The starting design is a 115-residue nanobody modelled against a velvet domain-containing protein from the Sordariaceae. Every structure and every effect on binding described here comes from computation, not experiment.

Target sequence: MSTSTSGGASFVVQPPEFILTEQNINILAVVRYGPLPPTLLPEDLHALLCLGNPDAKPLADRTVYPVQTGQGLAVTGVALPGEEDRHGAPYAFFLFHNAKFPKEGNYKVGISINEDKIDLTNLAQLWSREFTVGEVAGDMRRSPGEQRIIDKLKDAGVFGAN

Starting nanobody: EVQLVESGGGLVQAGESLRLSCAASGSIFAVLATGWYRQPPGKQREGVAAISALGKTEYAESVKGRFAISKANAKNTVYLQMNSLRPEDTAVYYCKVYLFYGTYWGQGTQVTVSS

Folding the sequences together gives this model.
Amino acid sequence: MSTSTSGGASFVVQPPEFILTEQNINILAVVRYGPLPPTLLPEDLHALLCLGNPDAKPLADRTVYPVQTGQGLAVTGVALPGEEDRHGAPYAFFLFHNAKFPKEGNYKVGISINEDKIDLTNLAQLWSREFTVGEVAGDMRRSPGEQRIIDKLKDAGVFGAN
Amino acid sequence: EVQLVESGGGLVQAGESLRLSCAASGSIFAVLATGWYRQPPGKQREGVAAISALGKTEYAESVKGRFAISKANAKNTVYLQMNSLRPEDTAVYYCKVYLFYGTYWGQGTQVTVSS
């Protein structure tokens, strides 16, 4: 698994390597950005998901995109307790959840992190590891570091009811 | 490649309304932030209204209270509702969208408001 880091952004939770077609994926990915300067709050940022092929080229075919319930394709950043840098500066965490992939294929997800303002400022772009949607079920086990972040996201109430 | 399709322009009388649409075809890229710009005859292009990915809006002072920008993320479509139109609103209107890999402009749609 390759960790992609760009401009202070990294995946904290990568997509599962294998996903069954139409499987409901509670946690598709978690991305972290920061540390944030004092003038910027996590809720001032959004992250956007794009689906791509294994060469990290965006796919235009809407029929292959995952179905996500709840909010649209942009998600708001959240700070997590105890996840500050050594000077107390927060990071913004972005959760993509409740996804189902309708079609078999080999994919990556691309994440764009931006300031949520009218004249949008792109802060970072990164691509996940490759994953396969098909007839093979994946191992959903998490490392201790990933599980710590997932637990904090649960405690913060960012998992939607849907 | 992503293509923007603008519609809803035309000729109307002062005081009437029009609704402009801008649809991003062939793509499900989230419309991160979008804006409507206009170019009046013989003048430079100016911003009219904008909406961020999370729904924050801004308007030019000359259109506040008369125009409303909105979007339908499921359709990758942005709308500009233009009420109480005035002759000075006459312009070619352009949509601008921010997508995952960049910024795209529509071809423009003519709005003409006669007195």

Residues are numbered sequentially along each chain, not by an antibody scheme, and belong to the binder unless marked as the target's. In CDR1, I28, F29 and L32 rest on target Y65, C50 and L48, respectively. In CDR2, S52 and A53 hydrogen-bond to target D116, L54 meets target H46 and T76, and A50 and E58 lie against target I118. In CDR3, Y98 touches target L120, F100 covers target C50, G110, I111, S112 and W127, and Y101 reaches target P58 and W127. This design is the first baseline, the best so far, on which mutants are built and against which they are judged.

## Mutant 1: A30->Y

A30->Y likely leaves complex formation unaffected. The alanine only grazes target L73, whereas the tyrosine packs against target L48 and L73. This extra hydrophobic contact brings no evident benefit, and the baseline stands.

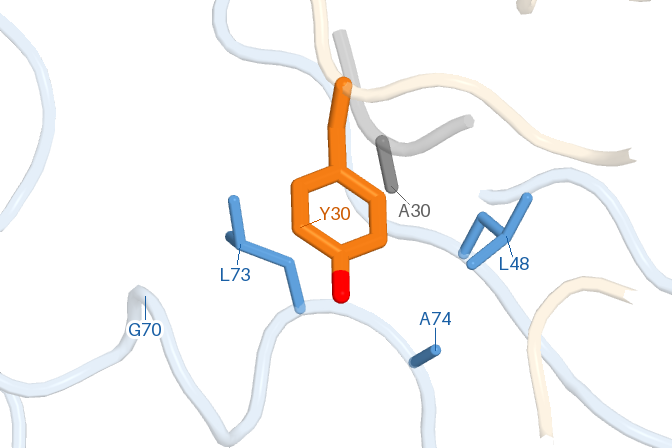
A30->Y near target L48 and L73, with the old side chain gray, the new one orange and target residues blue. Throughout, dashed lines are the polar contacts of just the one model drawn; the description keeps to bonds found in a majority of the models.

## Mutant 2: G26->Y, A30->R, L32->W

Compared with the baseline, G26->Y, A30->R and L32->W together are predicted to preserve affinity. None of the three larger side chains holds a steady contact, and position 32 gives up target L48. New contacts elsewhere, including K56 against target D116, may compensate. The mutations are not kept.

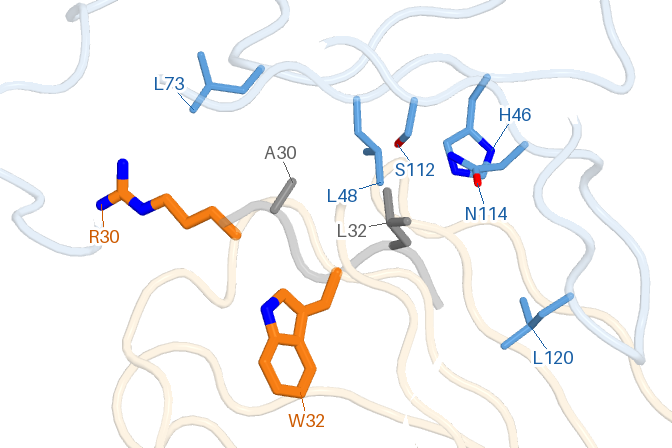
L32->W and A30->R near target H46, L48, L73 and L120.

## Mutant 3: T57->A, F100->L, Y101->Q

With T57->A, F100->L and Y101->Q, predicted affinity decreases. The complex cannot be modelled with confidence, so the new contacts are unknown. T57 has no steady contact to lose, which casts suspicion on the removal of the two aromatic rings beside target W127, though no mutation is tested alone. The baseline is retained.

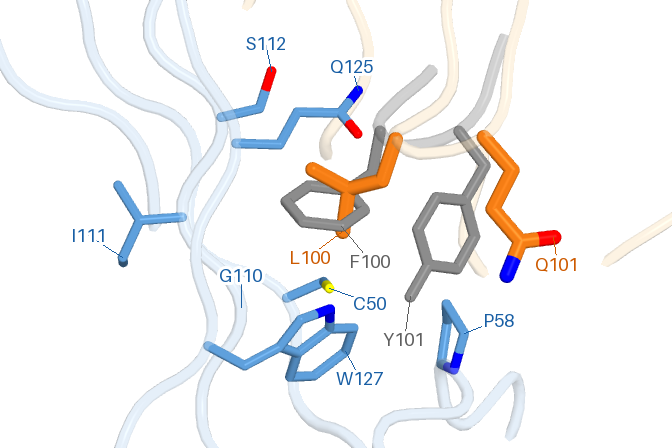
F100->L and Y101->Q near target C50, P58 and W127.

## Mutant 4: K56->R

The K56->R mutant is computed to perform on par with the baseline. The lysine barely reaches target D44 and D116, while the arginine forms salt bridges with both and hydrogen-bonds to the latter's backbone. The charges are complementary, but the cost of shedding water may cancel the gain. K56 stays.

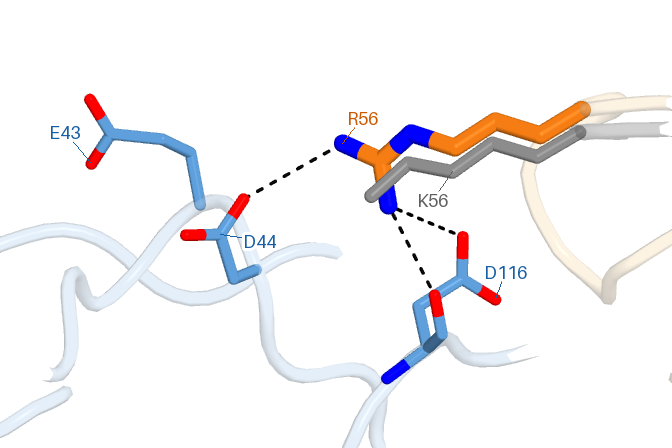
K56->R near target E43, D44 and D116.

## Mutant 5: I28->T, F29->Y, Y101->N

I28->T, F29->Y and Y101->N together probably make little difference to complex formation. T28 loses target Y65, but Y29 picks it up while keeping target C50. N101 gives up all the tyrosine's packing and hydrogen bonds. That this is tolerated suggests F100->L was the costlier change in mutant 3. The baseline is unchanged.

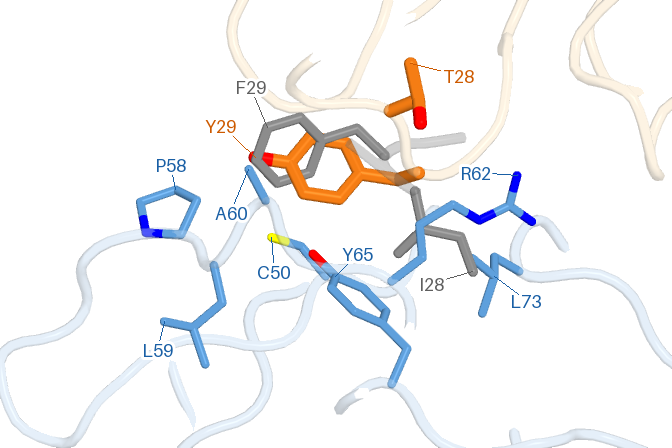
F29->Y and I28->T near target C50, A60, R62 and Y65.

## Mutant 6: S27->F, K96->E, Y98->F

Relative to the baseline, S27->F, K96->E and Y98->F are predicted to reduce affinity. No reliable binding arrangement emerges, so any explanation is tentative. K96->E puts a negative charge near target D119, where repulsion is plausible, but the added bulk at 27 or the lost hydroxyl at 98, beside target L120, could also matter. All three are discarded.

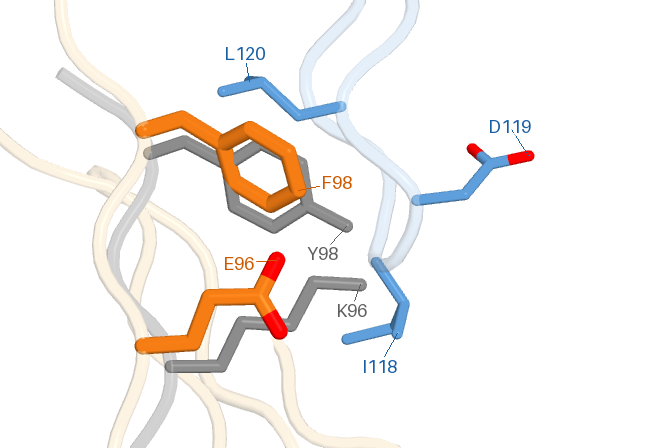
Y98->F and K96->E near target I118, D119 and L120.

## Mutant 7: A30->Y, L32->S, S52->F

With A30->Y, L32->S and S52->F, predicted affinity increases greatly. Y30 now packs against target C50, Y65 and L73 and hydrogen-bonds to the backbone of target L51 and L59, using both its ring and its polar character. S32 exchanges packing on target L48 for a hydrogen bond to target N114. F52 gives up the serine's hydrogen bond to target D116 but spreads across target D116, K117 and L120.

Because A30->Y alone was neutral, the gain seems to need at least one companion mutation, perhaps to let the tyrosine settle differently. This mutant becomes the baseline.

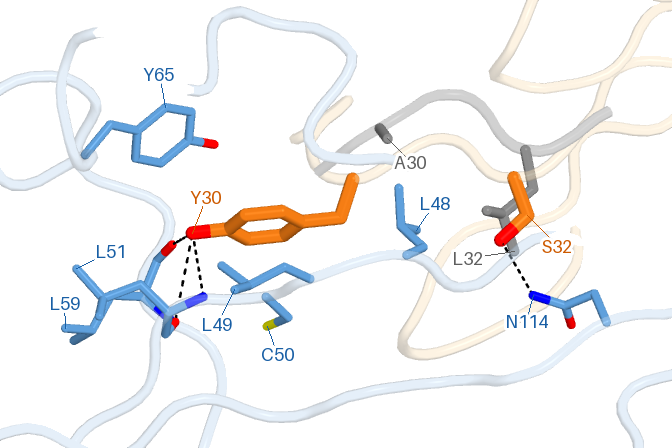
L32->S and A30->Y near target C50, L51, L59, Y65 and N114.

## Mutant 8: F29->G

Against the target, F29->G is expected to do about as well as the baseline. The phenylalanine, which now lies on target A60, R62 and Y65, gives way to a glycine that only brushes target R62, while S32 gains a hydrogen bond to target H46. The ring appears dispensable here, but removing it offers no advantage, and F29 stays.

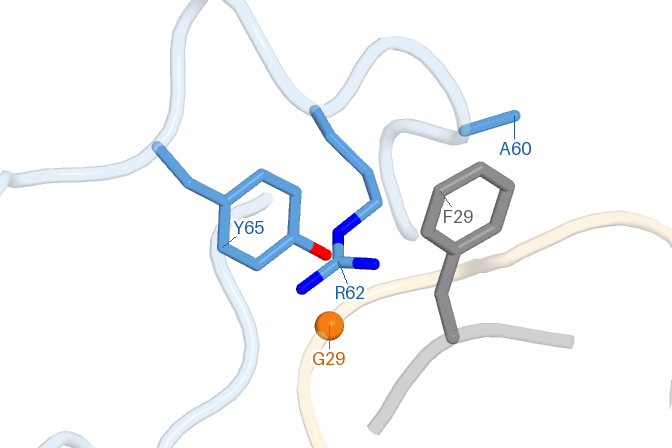
F29->G near target A60, R62 and Y65.

## Mutant 9: A53->H, L54->P, K56->Y

A53->H, L54->P and K56->Y together likely disfavor complex formation strongly. H53 moves from target H46 to target A74, P54 loses nearly all the leucine's packing along target A74, V75 and T76, and Y56 scarcely touches target D116. Proline may also distort CDR2, and tyrosine removes a positive charge beside an acidic patch. These effects cannot be separated, and the baseline holds.

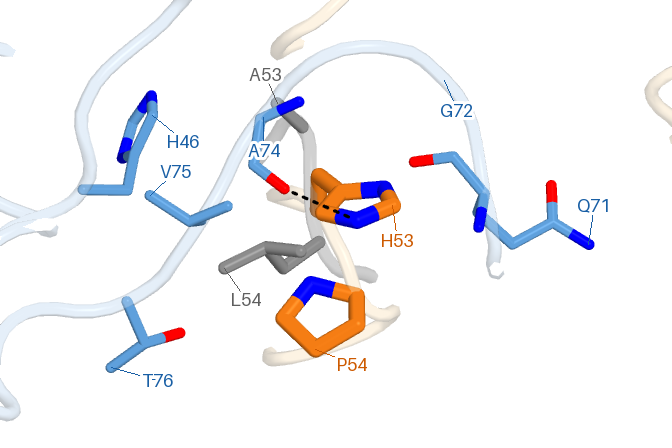
A53->H and L54->P near target H46, A74, V75 and T76.

## Mutant 10: F29->L, Y59->W, Y98->I

F29->L, Y59->W and Y98->I are predicted to lower affinity from the baseline. L29 loses target Y65, and position 59 remains marginal with either ring. I98 still packs on target L120 and adds target T121, but lacks the tyrosine's hydrogen bonds to target D119 and the backbone of target L120. Since even glycine is tolerated at 29, those bonds are the likelier loss. The mutations are dropped.

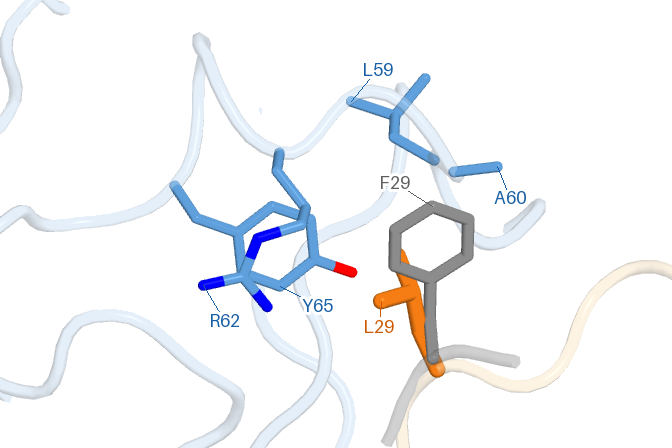
F29->L near target A60, R62 and Y65.

## Mutant 11: I28->E, F29->I, S32->Y

The modelled affinity of the I28->E, F29->I, S32->Y mutant falls sharply. E28 finds no steady partner, and I29 keeps only target A60. Y32 replaces the serine's hydrogen bond with packing on target H46, L48, N114 and L120. The contacts do not readily explain so large a drop, though the tyrosine may crowd the interface. The baseline remains.

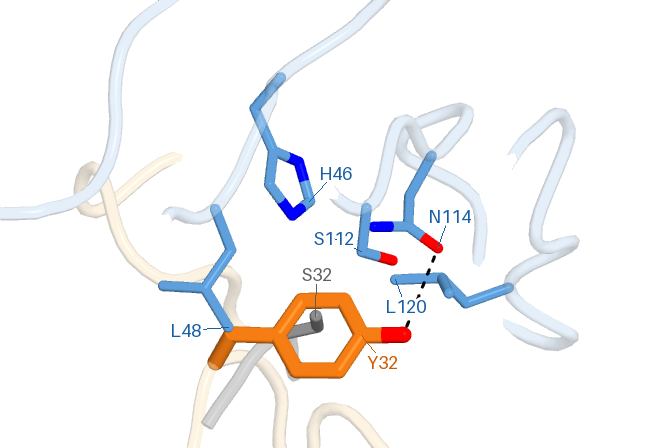
S32->Y near target H46, L48, N114 and L120.

## Mutant 12: S32->L

The S32->L mutant is computed to outperform the baseline. Restoring the original leucine sacrifices the hydrogen bond to target N114 but gains packing on target L48 and L120 and a backbone hydrogen bond to target H46. Y30 also gains target L48, and framework residue Y37 meets target I118. A medium-sized aliphatic side chain seems to suit the space between the two target leucines. This mutant becomes the baseline, carrying Y30 and F52 forward.

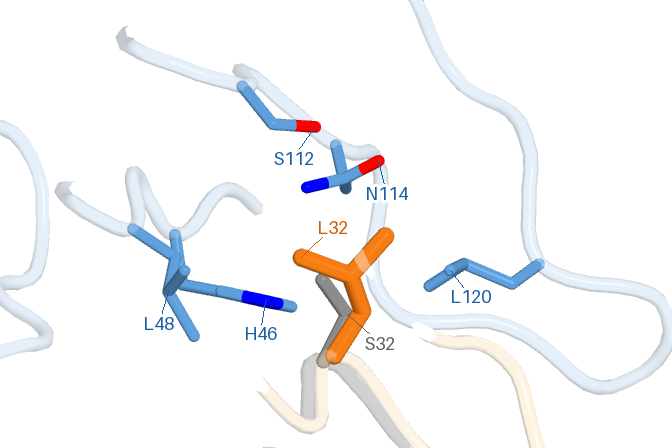
S32->L near target H46, L48, N114 and L120.

## Mutant 13: F29->W, Y30->R, F52->Y

F29->W, Y30->R and F52->Y together likely weaken complex formation considerably. W29 shifts toward target P58 and L59, leaving target R62 and Y65. Y52 keeps the phenylalanine's packing and adds hydrogen bonds to the backbone of target K117 and I118. R30 retains much of the tyrosine's packing but loses both bonds to the target backbone and puts a charge among largely hydrophobic residues, making it a plausible, unproven cause. None is adopted.

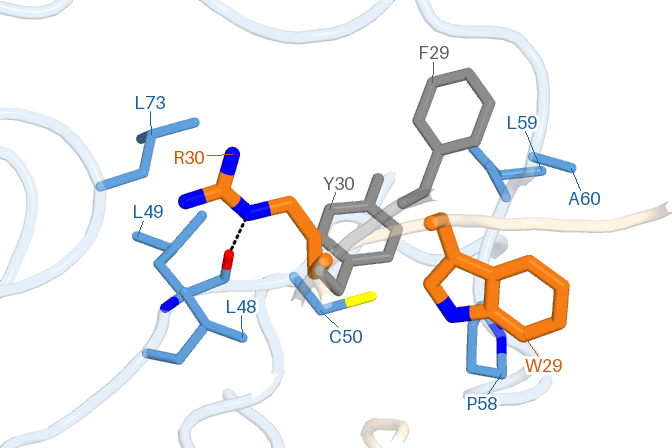
Y30->R and F29->W near target L48, C50, P58, L59 and A60.

## Mutant 14: Y30->N, F52->I, L54->D

Compared with the baseline, Y30->N, F52->I and L54->D are predicted to reduce affinity greatly. N30 hydrogen-bonds to the backbone of target L49 and touches target L73, but loses all the tyrosine's contacts. I52 no longer reaches target K117 or L120, and D54 leaves target A74, V75 and T76 for target H46. New polar contacts, including a K56 salt bridge to target D116, apparently cannot repay the lost packing. The baseline is kept.

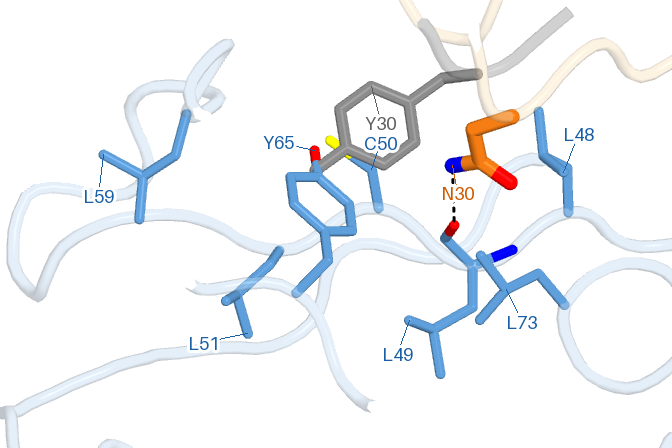
Y30->N near target L48, L49, C50 and L73.

## Mutant 15: Y30->A, F52->G, E58->K

With Y30->A, F52->G and E58->K, expected affinity declines. A30 retains only target C50, and G52 hardly touches target D116, although K58 gains packing on target D116 and K117. Removing both rings plausibly accounts for the decline, but their shares are unresolved. The baseline stands.

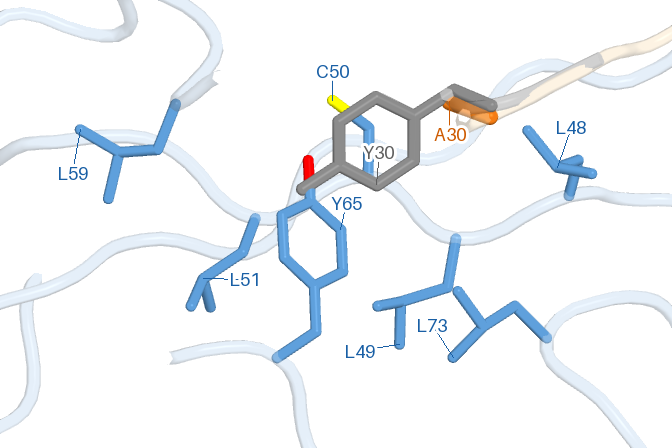
Y30->A near target L48, C50, L59 and Y65.

## What the target asks of a binder

The best design is mutant 12, which differs from the start only by A30->Y and S52->F. It has a confidently modelled interface and is predicted to bind far better than the starting nanobody.

Final sequence: EVQLVESGGGLVQAGESLRLSCAASGSIFYVLATGWYRQPPGKQREGVAAIFALGKTEYAESVKGRFAISKANAKNTVYLQMNSLRPEDTAVYYCKVYLFYGTYWGQGTQVTVSS

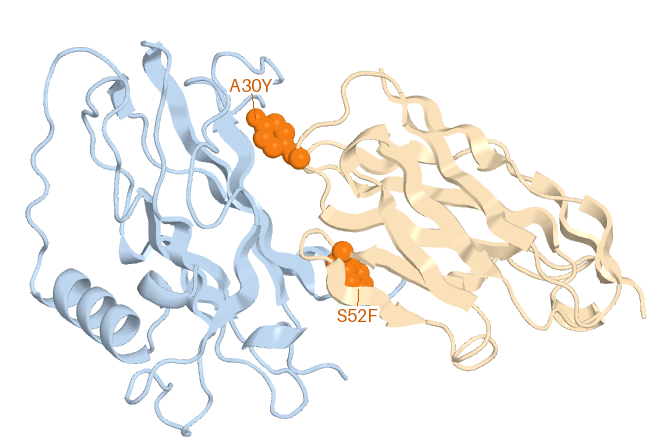
The whole final complex, target pale blue and binder pale orange, with the side chains at A30->Y and S52->F as orange spheres.

The predictions favor tyrosine at 30, packed among target L48, C50, L59 and Y65 and bonded to the target backbone, paired with phenylalanine at 52 over target D116, K117 and L120. They prefer leucine to serine at 32, between target L48 and L120. With less certainty, since these positions change only in combination, they favor leucine at 54 along target A74 to T76, a hydrogen-bonding tyrosine at 98 beside target L120, and phenylalanine at 100 against target C50 and W127.

Position 29 can do without its ring, and in the starting context so can 101, while lysine and arginine serve equally at 56. The predictions discourage combinations that replace the paired rings at 30 and 52, put proline or aspartate at 54, or bring an acidic residue near target D119. Extra salt bridges or hydrogen bonds do not by themselves signal an improvement, and this target appears to reward well-fitted hydrophobic packing supported by hydrogen bonds to its backbone.